Side-chain swaps in a nanobody against a TfoX N-terminal domain

The site on this TfoX N-terminal domain-containing protein from Alphaproteobacteria posed a mixed chemical problem. Its largely helical surface set nonpolar side chains, which favor burial, among carboxylates, which are costly to remove from water without a polar partner. All structures and binding effects described here came from computation, not experiment.

Target sequence: MTASRDFTAFVQELFAPLGGVAVRPMFGGAGVYSRGVMFALIDDDTLYLKADAESKKAFEARGCEPFVYDGKGKPVQMSYWKMPPELVDDADEAVKWAQTALSIARAEKAATPPPSRRVTLGAARRHR

Starting nanobody: EVQLVESGGGLVQPGGSLTLSCAASGSNLSRYTMAWYRQAPGKKRELVAGIVSNGWKTYMDSVKGRFTISRDNAKNSVYLQMNSLRAEDTAVYYCTARRLYDRGRRAPKYWGQGTLVTVSS

Computed backbone of the complex, before any changes:
Amino acid sequence: MTASRDFTAFVQELFAPLGGVAVRPMFGGAGVYSRGVMFALIDDDTLYLKADAESKKAFEARGCEPFVYDGKGKPVQMSYWKMPPELVDDADEAVKWAQTALSIARAEKAATPPPSRRVTLGAARRHR
Amino acid sequence: EVQLVESGGGLVQPGGSLTLSCAASGSNLSRYTMAWYRQAPGKKRELVAGIVSNGWKTYMDSVKGRFTISRDNAKNSVYLQMNSLRAEDTAVYYCTARRLYDRGRRAPKYWGQGTLVTVSS
């Protein structure tokens, strides 16, 4: 599992219109972020975009498969789907697909409150 | 303005090999993403292989391990080595060139006229 320097640089350039794009190592590959929100991942120089139950239909229509991670000899499917390879050469369309992925990722982040502000020791802020 | 001329297509038997060439004029392509597309009769045009300006390469799944894209910036050319050809590889093959962006704007994509590859016994 790898994210090469050349592929990482390409991904940053491809998605630059999203703003604040960063690629960070994770799990032998990389996570792709826009302004701190992860919307894609890289594994073996392959780009996977965040999807939900509705958006995955577009990936399925193109014959793309979900990212599957080998968890101790058993496959673990994540909510990331291979970006159609033709989008590598169609930056406007790639950005549209990435915008959908980012929207899904933002919605999931907003629905999951930050952990442990409720920590233990009292004076912790639990309020919005 | 970029002009692209493909060559190297022809008739080949299954299991055979061909090398496609794409010569560019009108601009230095070192900063361009180069790609090969193909279109079979009655089918949508599909990306076969791409090579970005920094040398990173991508292939459609059905050609991985059989096709190799390369570029020669000194000759302003891109190549597609096609090995272990199959009947389903029969198509018109097109070369393309595109900068990803030009000063934050979408750059135009240039297309060649195509070269026919026929894989038949």

Residues were numbered sequentially along each chain, not by an antibody scheme. At the start, the binder's CDR2 lay against target Asp6, Phe7 and Phe10, its CDR3 reached Leu14, Pro17 and Ala91, and its framework and CDR3 both hydrogen-bonded to Asp89. Each design was made from, and compared with, the best so far, termed the incumbent.

Design 1 made the swap R106H in CDR3, where Arg106 had rested against target Asp92 in a salt bridge. With R106H, the predicted association seemed to hold, and the starting nanobody remained the incumbent. His106 only grazed Asp92, and binder Tyr101 lost contact with target Ala91. Histidine is mostly neutral, so the salt bridge probably contributed little in this setting.

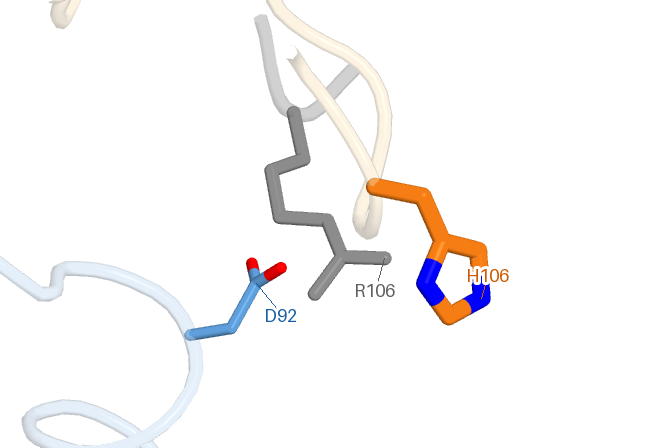
R106H beside target Asp92, with the old binder laid onto the new pose (old side chain gray, new orange, target blue). These views use one predicted model apiece and draw its polar contacts as dashes; a bond that most other predictions lack is treated as absent in the text.

Design 2 combined D102S and K109R in CDR3. Asp102 had no lasting target contact, whereas Lys109 bonded to both the carboxylate and the backbone of target Asp89. Predicted affinity improved, and both swaps were carried forward. Ser102 also lacked a steady partner, Arg109 kept the lysine's interactions, and binder Arg98 gained a hydrogen bond to the Asp89 backbone. The loop may have settled better around Asp89, although neither swap could be credited alone.

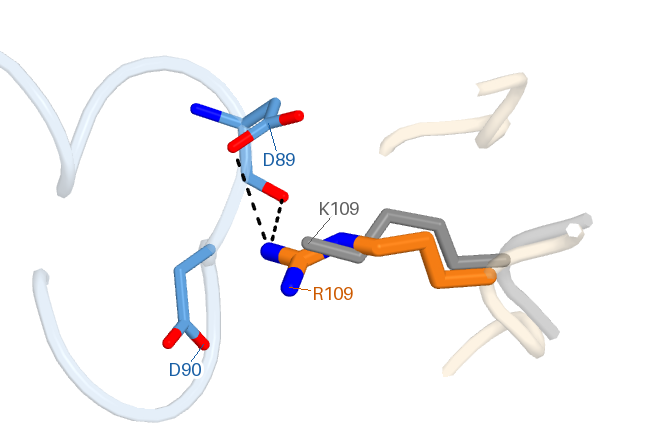
K109R with target Asp89 and Asp90.

Design 3 introduced N54H and W56F in CDR2. Asn54 had hydrogen-bonded to the backbone of target Asp6, while Trp56 lay against Phe7 and Phe10 and hydrogen-bonded to Asp45. In modelled binding, the pair made the nanobody inferior to the incumbent. His54 touched target Asp6, Ala9 and Phe10 and bonded to Glu13, and Phe56 met Phe7 and Asp45. Both original hydrogen bonds were gone, a plausible cost, and binder Lys64 now sat near the like-charged target Lys82.

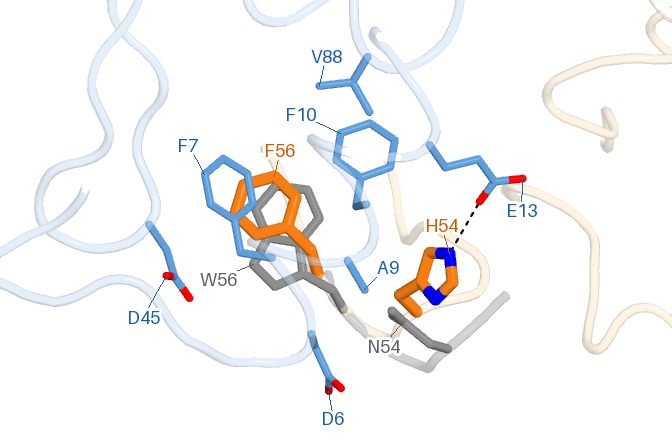
N54H and W56F among target Asp6, Phe7, Ala9, Phe10, Glu13 and Asp45.

Design 4 paired R98K with Y101W in CDR3. Arg98 had bonded to the backbone of target Asp89 and formed a salt bridge with Asp90. Tyr101 had bonded to the backbone of target Leu14 while nestling against Leu14, Pro17 and Ala91. The variant was predicted to engage the target far less strongly than the incumbent did. It could not be placed reliably, so its contacts offered no explanation. Losing either the guanidinium or the phenolic hydroxyl might have mattered.

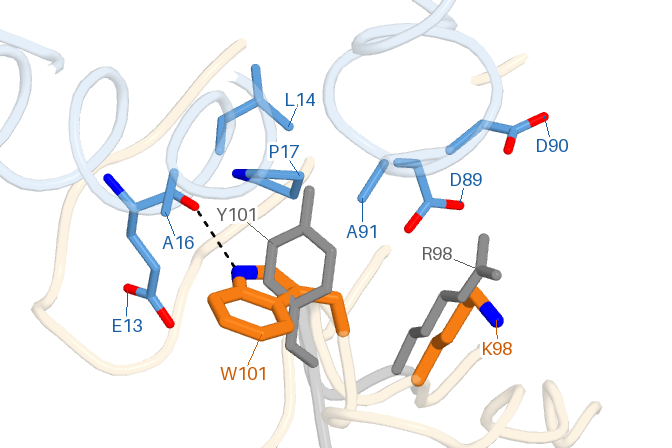
R98K and Y101W with target Leu14, Pro17, Asp89, Asp90 and Ala91.

Design 5 carried A35N in CDR1 and N54Y in CDR2. Ala35 had just brushed target Asp89, and Asn54 had sat against Asp6, bonded to its backbone. The pair amounted to a large downgrade in computed binding. No dependable complex emerged. Both swaps added bulk, so crowding at either position was possible.

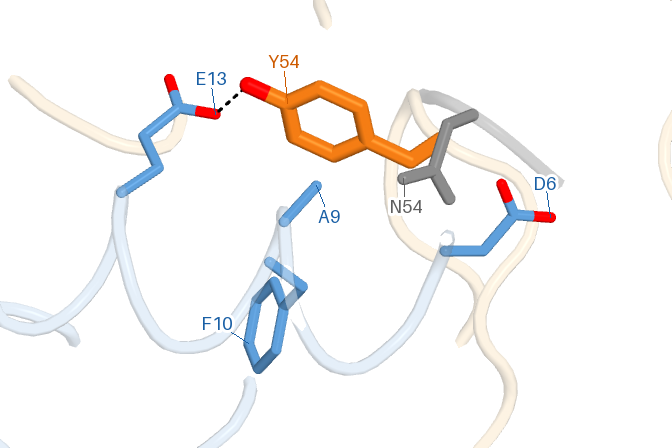
N54Y near target Asp6, Ala9, Phe10 and Glu13.

Design 6 made the single swap R98E, replacing the CDR3 arginine that held target Asp90 and the Asp89 backbone. With R98E, the predicted association seemed to deteriorate sharply. The binding geometry was uncertain, but a glutamate could not donate the arginine's hydrogen bonds and was probably repelled by the aspartates. Here the loss could be assigned to position 98 alone.

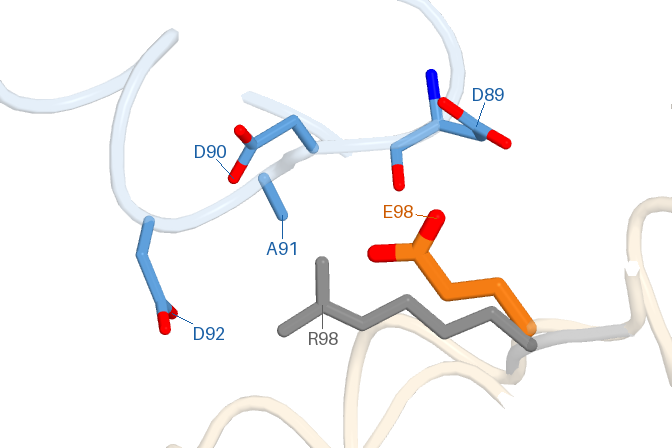
R98E laid onto the earlier design's pose, with target Asp89, Asp90, Ala91 and Asp92.

Design 7 joined R98K to Y101D, altering the arginine at target Asp89 and Asp90 and the tyrosine at Leu14, Pro17 and Ala91. Expected affinity was severely compromised. The model gave no trustworthy arrangement of the two chains. A short, charged aspartate seemed a poor match for that nonpolar patch, though its effect could not be separated from the lysine's.

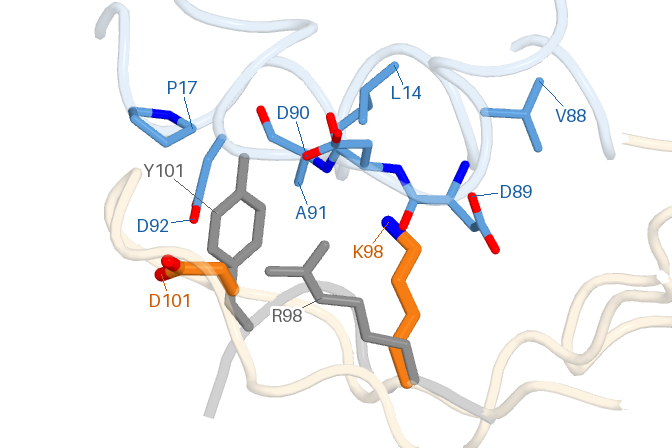
R98K and Y101D laid onto the earlier design's pose, with target Leu14, Pro17, Asp89 and Asp90.

Design 8 introduced R99I and R103P in CDR3, where neither arginine had touched the target consistently. In predicted binding, these swaps made the nanobody far superior to the incumbent, and both were kept. Neither Ile99 nor Pro103 made steady target contact, but binder Arg106 gained a salt bridge to target Asp90. Proline and β-branched isoleucine restrict the backbone and may have favored a loop shape suited to the site. The contacts did not reveal which swap mattered.

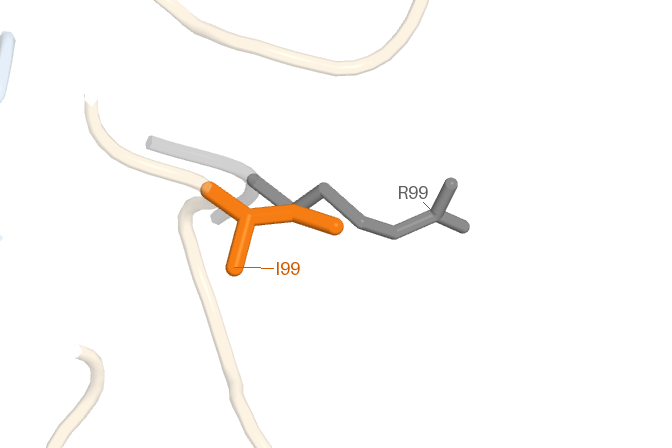
R99I, with no target residue near enough to be drawn.

Design 9 combined W56Y in CDR2 with Y101G in CDR3. Trp56 had covered target Asp6, Phe7 and Phe10 and bonded to Asp45, while Tyr101 occupied the patch around Leu14. In the model, this variant engaged the target much less strongly than the incumbent did. Its placement was unresolved. Glycine removed a ring and probably loosened the loop, and tyrosine may have been an incomplete substitute for the larger indole.

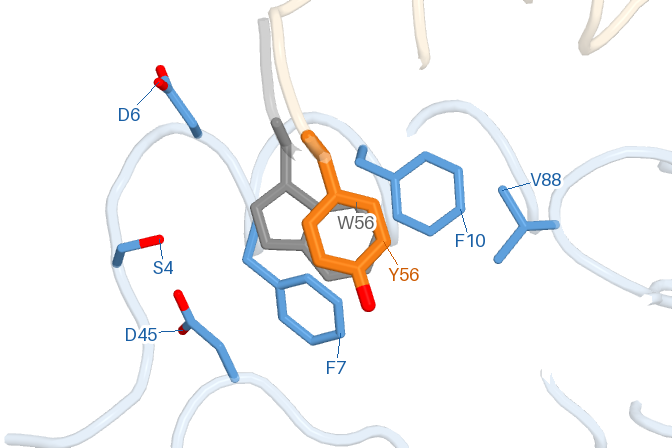
W56Y with target Asp6, Phe7, Phe10, Asp45 and Val88.

Design 10 made the swaps T33I in CDR1 and W56E in CDR2. Thr33 had leaned on target Asp89, and Trp56 on Asp6, Phe7, Phe10 and Asp45. Together they were a steep downgrade to predicted binding. No reliable contacts could be read. Glutamate would have brought negative charge toward Asp6 and Asp45, and isoleucine a nonpolar group toward Asp89, either of which could have been unfavorable.

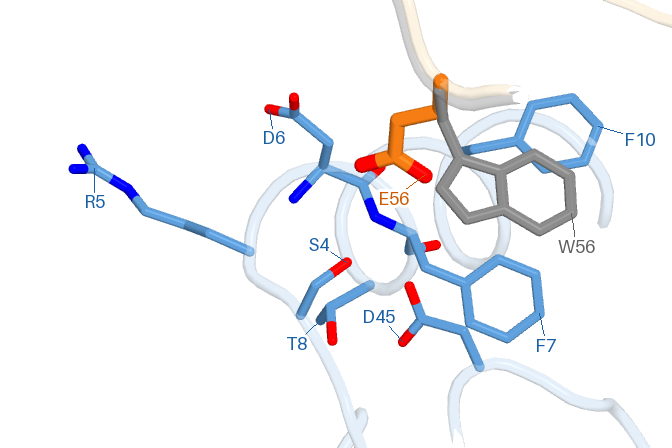
W56E laid onto the earlier design's pose, with target Asp6, Phe7, Phe10 and Asp45.

Design 11 paired W56L with R98K, changing the indole at target Phe7, Phe10 and Asp45 and the arginine at Asp89 and Asp90. With these swaps, the computed association seemed to weaken greatly. The nanobody found no well-defined position. Leucine preserved hydrophobicity and lysine preserved charge, which suggested that shape or hydrogen bonding also mattered at one or both sites.

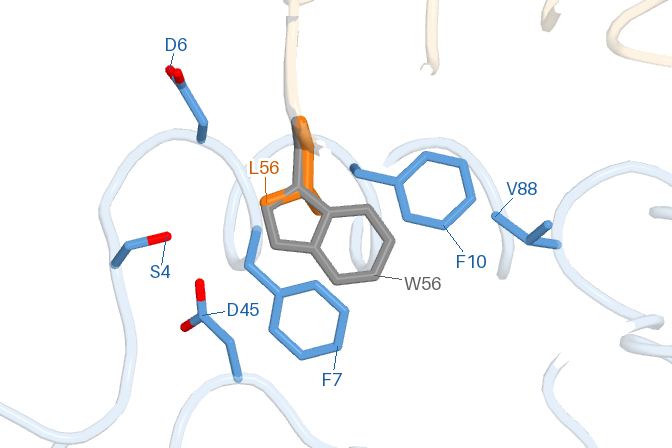
W56L laid onto the earlier design's pose, with target Phe7, Phe10, Asp45 and Val88.

Design 12 carried Y101T and R106K in CDR3. Tyr101 had contacted target Leu14, Pro17 and Ala91, and Arg106 had formed salt bridges with Asp90 and Asp92. Predicted affinity was heavily compromised. The complex was too uncertain to interpret. Threonine was probably too short to reach the tyrosine's partners, and lysine may have spanned the aspartates less well.

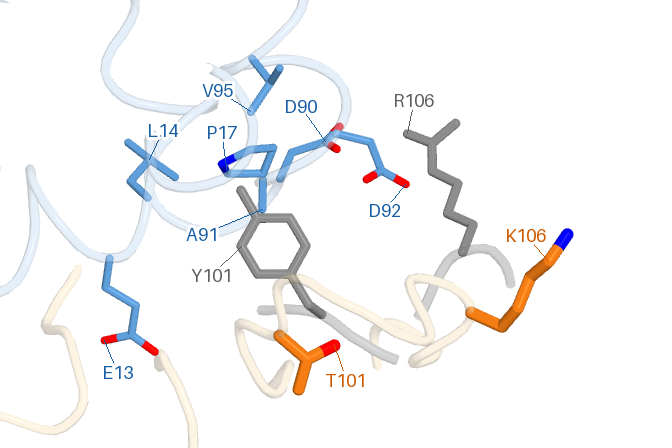
Y101T and R106K with target Leu14, Pro17, Asp90, Ala91 and Asp92.

Design 13 combined V52W in CDR2 with R98K in CDR3. Val52 had rested on target Phe10, and Arg98 had held Asp89 and Asp90. In modelled binding, the pair left the nanobody far inferior to the incumbent. No credible binding mode was found. Tryptophan may have been too large beside Phe10, but every design containing R98K had fared badly, so V52W could not be singled out.

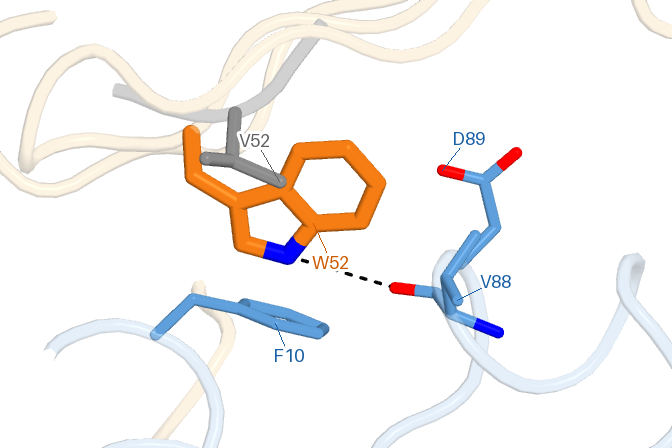
V52W with target Phe10, Val88 and Asp89.

Design 14 made the single swap R109H in CDR3, where Arg109 had formed a salt bridge with target Asp89 and bonded to its backbone. The variant was predicted to engage the target more strongly than the incumbent did, and replaced it. His109 hydrogen-bonded to Asp89 without a salt bridge, and binder Leu100 lost contact with target Phe10. These contacts did not explain the gain, though a compact polar ring may have fitted better beside Asp89.

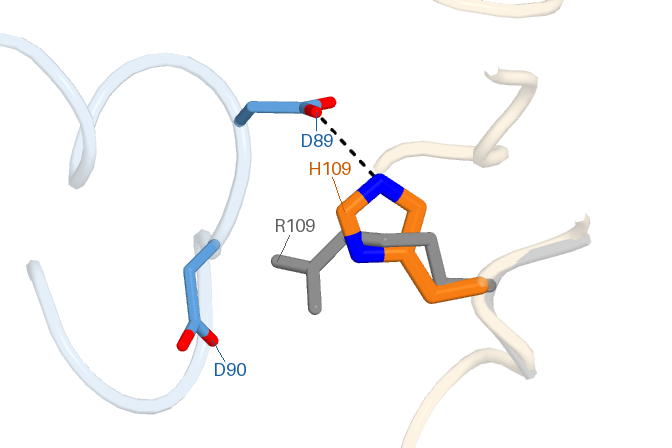
R109H with target Asp89 and Asp90.

Design 15 introduced W56L and R98H. Trp56 had contacted target Asp6, Phe7, Phe10, Asp45 and Val88, while Arg98 paired with Asp90 and the Asp89 backbone. The swaps represented a major downgrade to expected binding. The variant's orientation on the target remained in doubt. Leucine's side chain could not bond to Asp45, and a shorter, mostly neutral histidine was unlikely to keep the salt bridge, so either might have contributed.

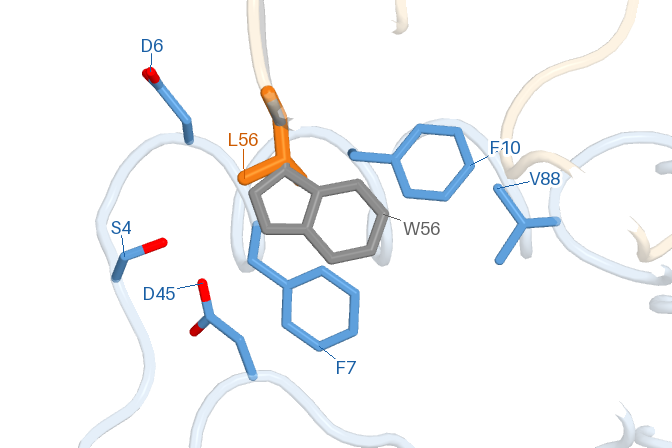
W56L laid onto the earlier design's pose, with target Asp6, Phe7, Phe10, Asp45 and Val88.

The best nanobody overall was design 14, which carried R99I, D102S, R103P and K109H relative to the start, having reached histidine by way of arginine. It was predicted to bind far better than the starting nanobody, and its interface was modelled with confidence.

Final sequence: EVQLVESGGGLVQPGGSLTLSCAASGSNLSRYTMAWYRQAPGKKRELVAGIVSNGWKTYMDSVKGRFTISRDNAKNSVYLQMNSLRAEDTAVYYCTARILYSPGRRAPHYWGQGTLVTVSS

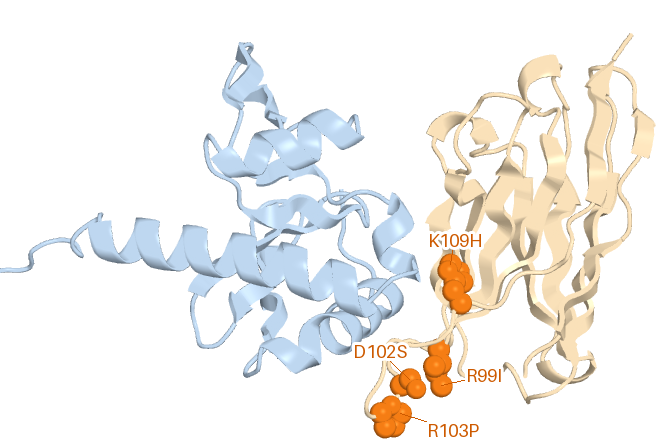
The whole final complex, with the target pale blue, the binder pale orange and side chains that differ from the start as orange spheres.

Taken together, the predictions favored aromatic side chains that could both cover nonpolar surface and donate a hydrogen bond. Binder Trp56 did so at target Phe7, Phe10 and Asp45, and binder Tyr101 at target Leu14, Pro17 and Ala91. Beside them, the binder's aliphatic Val52 and Leu100 met target Phe10 and Leu14, respectively, and its small, polar Asn54 bonded to the Asp6 backbone. At the target's acidic stretch, the preferred binder offered Arg98 to Asp90 and the Asp89 backbone, Arg106 to Asp90, and Tyr37 and His109 as hydrogen-bond partners for Asp89. Not every salt bridge appeared necessary, since histidine was preferred at binder position 109 and tolerated at 106 in the starting nanobody. The predictions also favored Ile99 together with Pro103, possibly for loop shape. They argued against an acid at binder position 98 and, less directly, against other replacements of Arg98, any tested replacement of Trp56 or Tyr101, and added bulk at positions 33, 35, 52 or 54, all of which were tried only in pairs of swaps.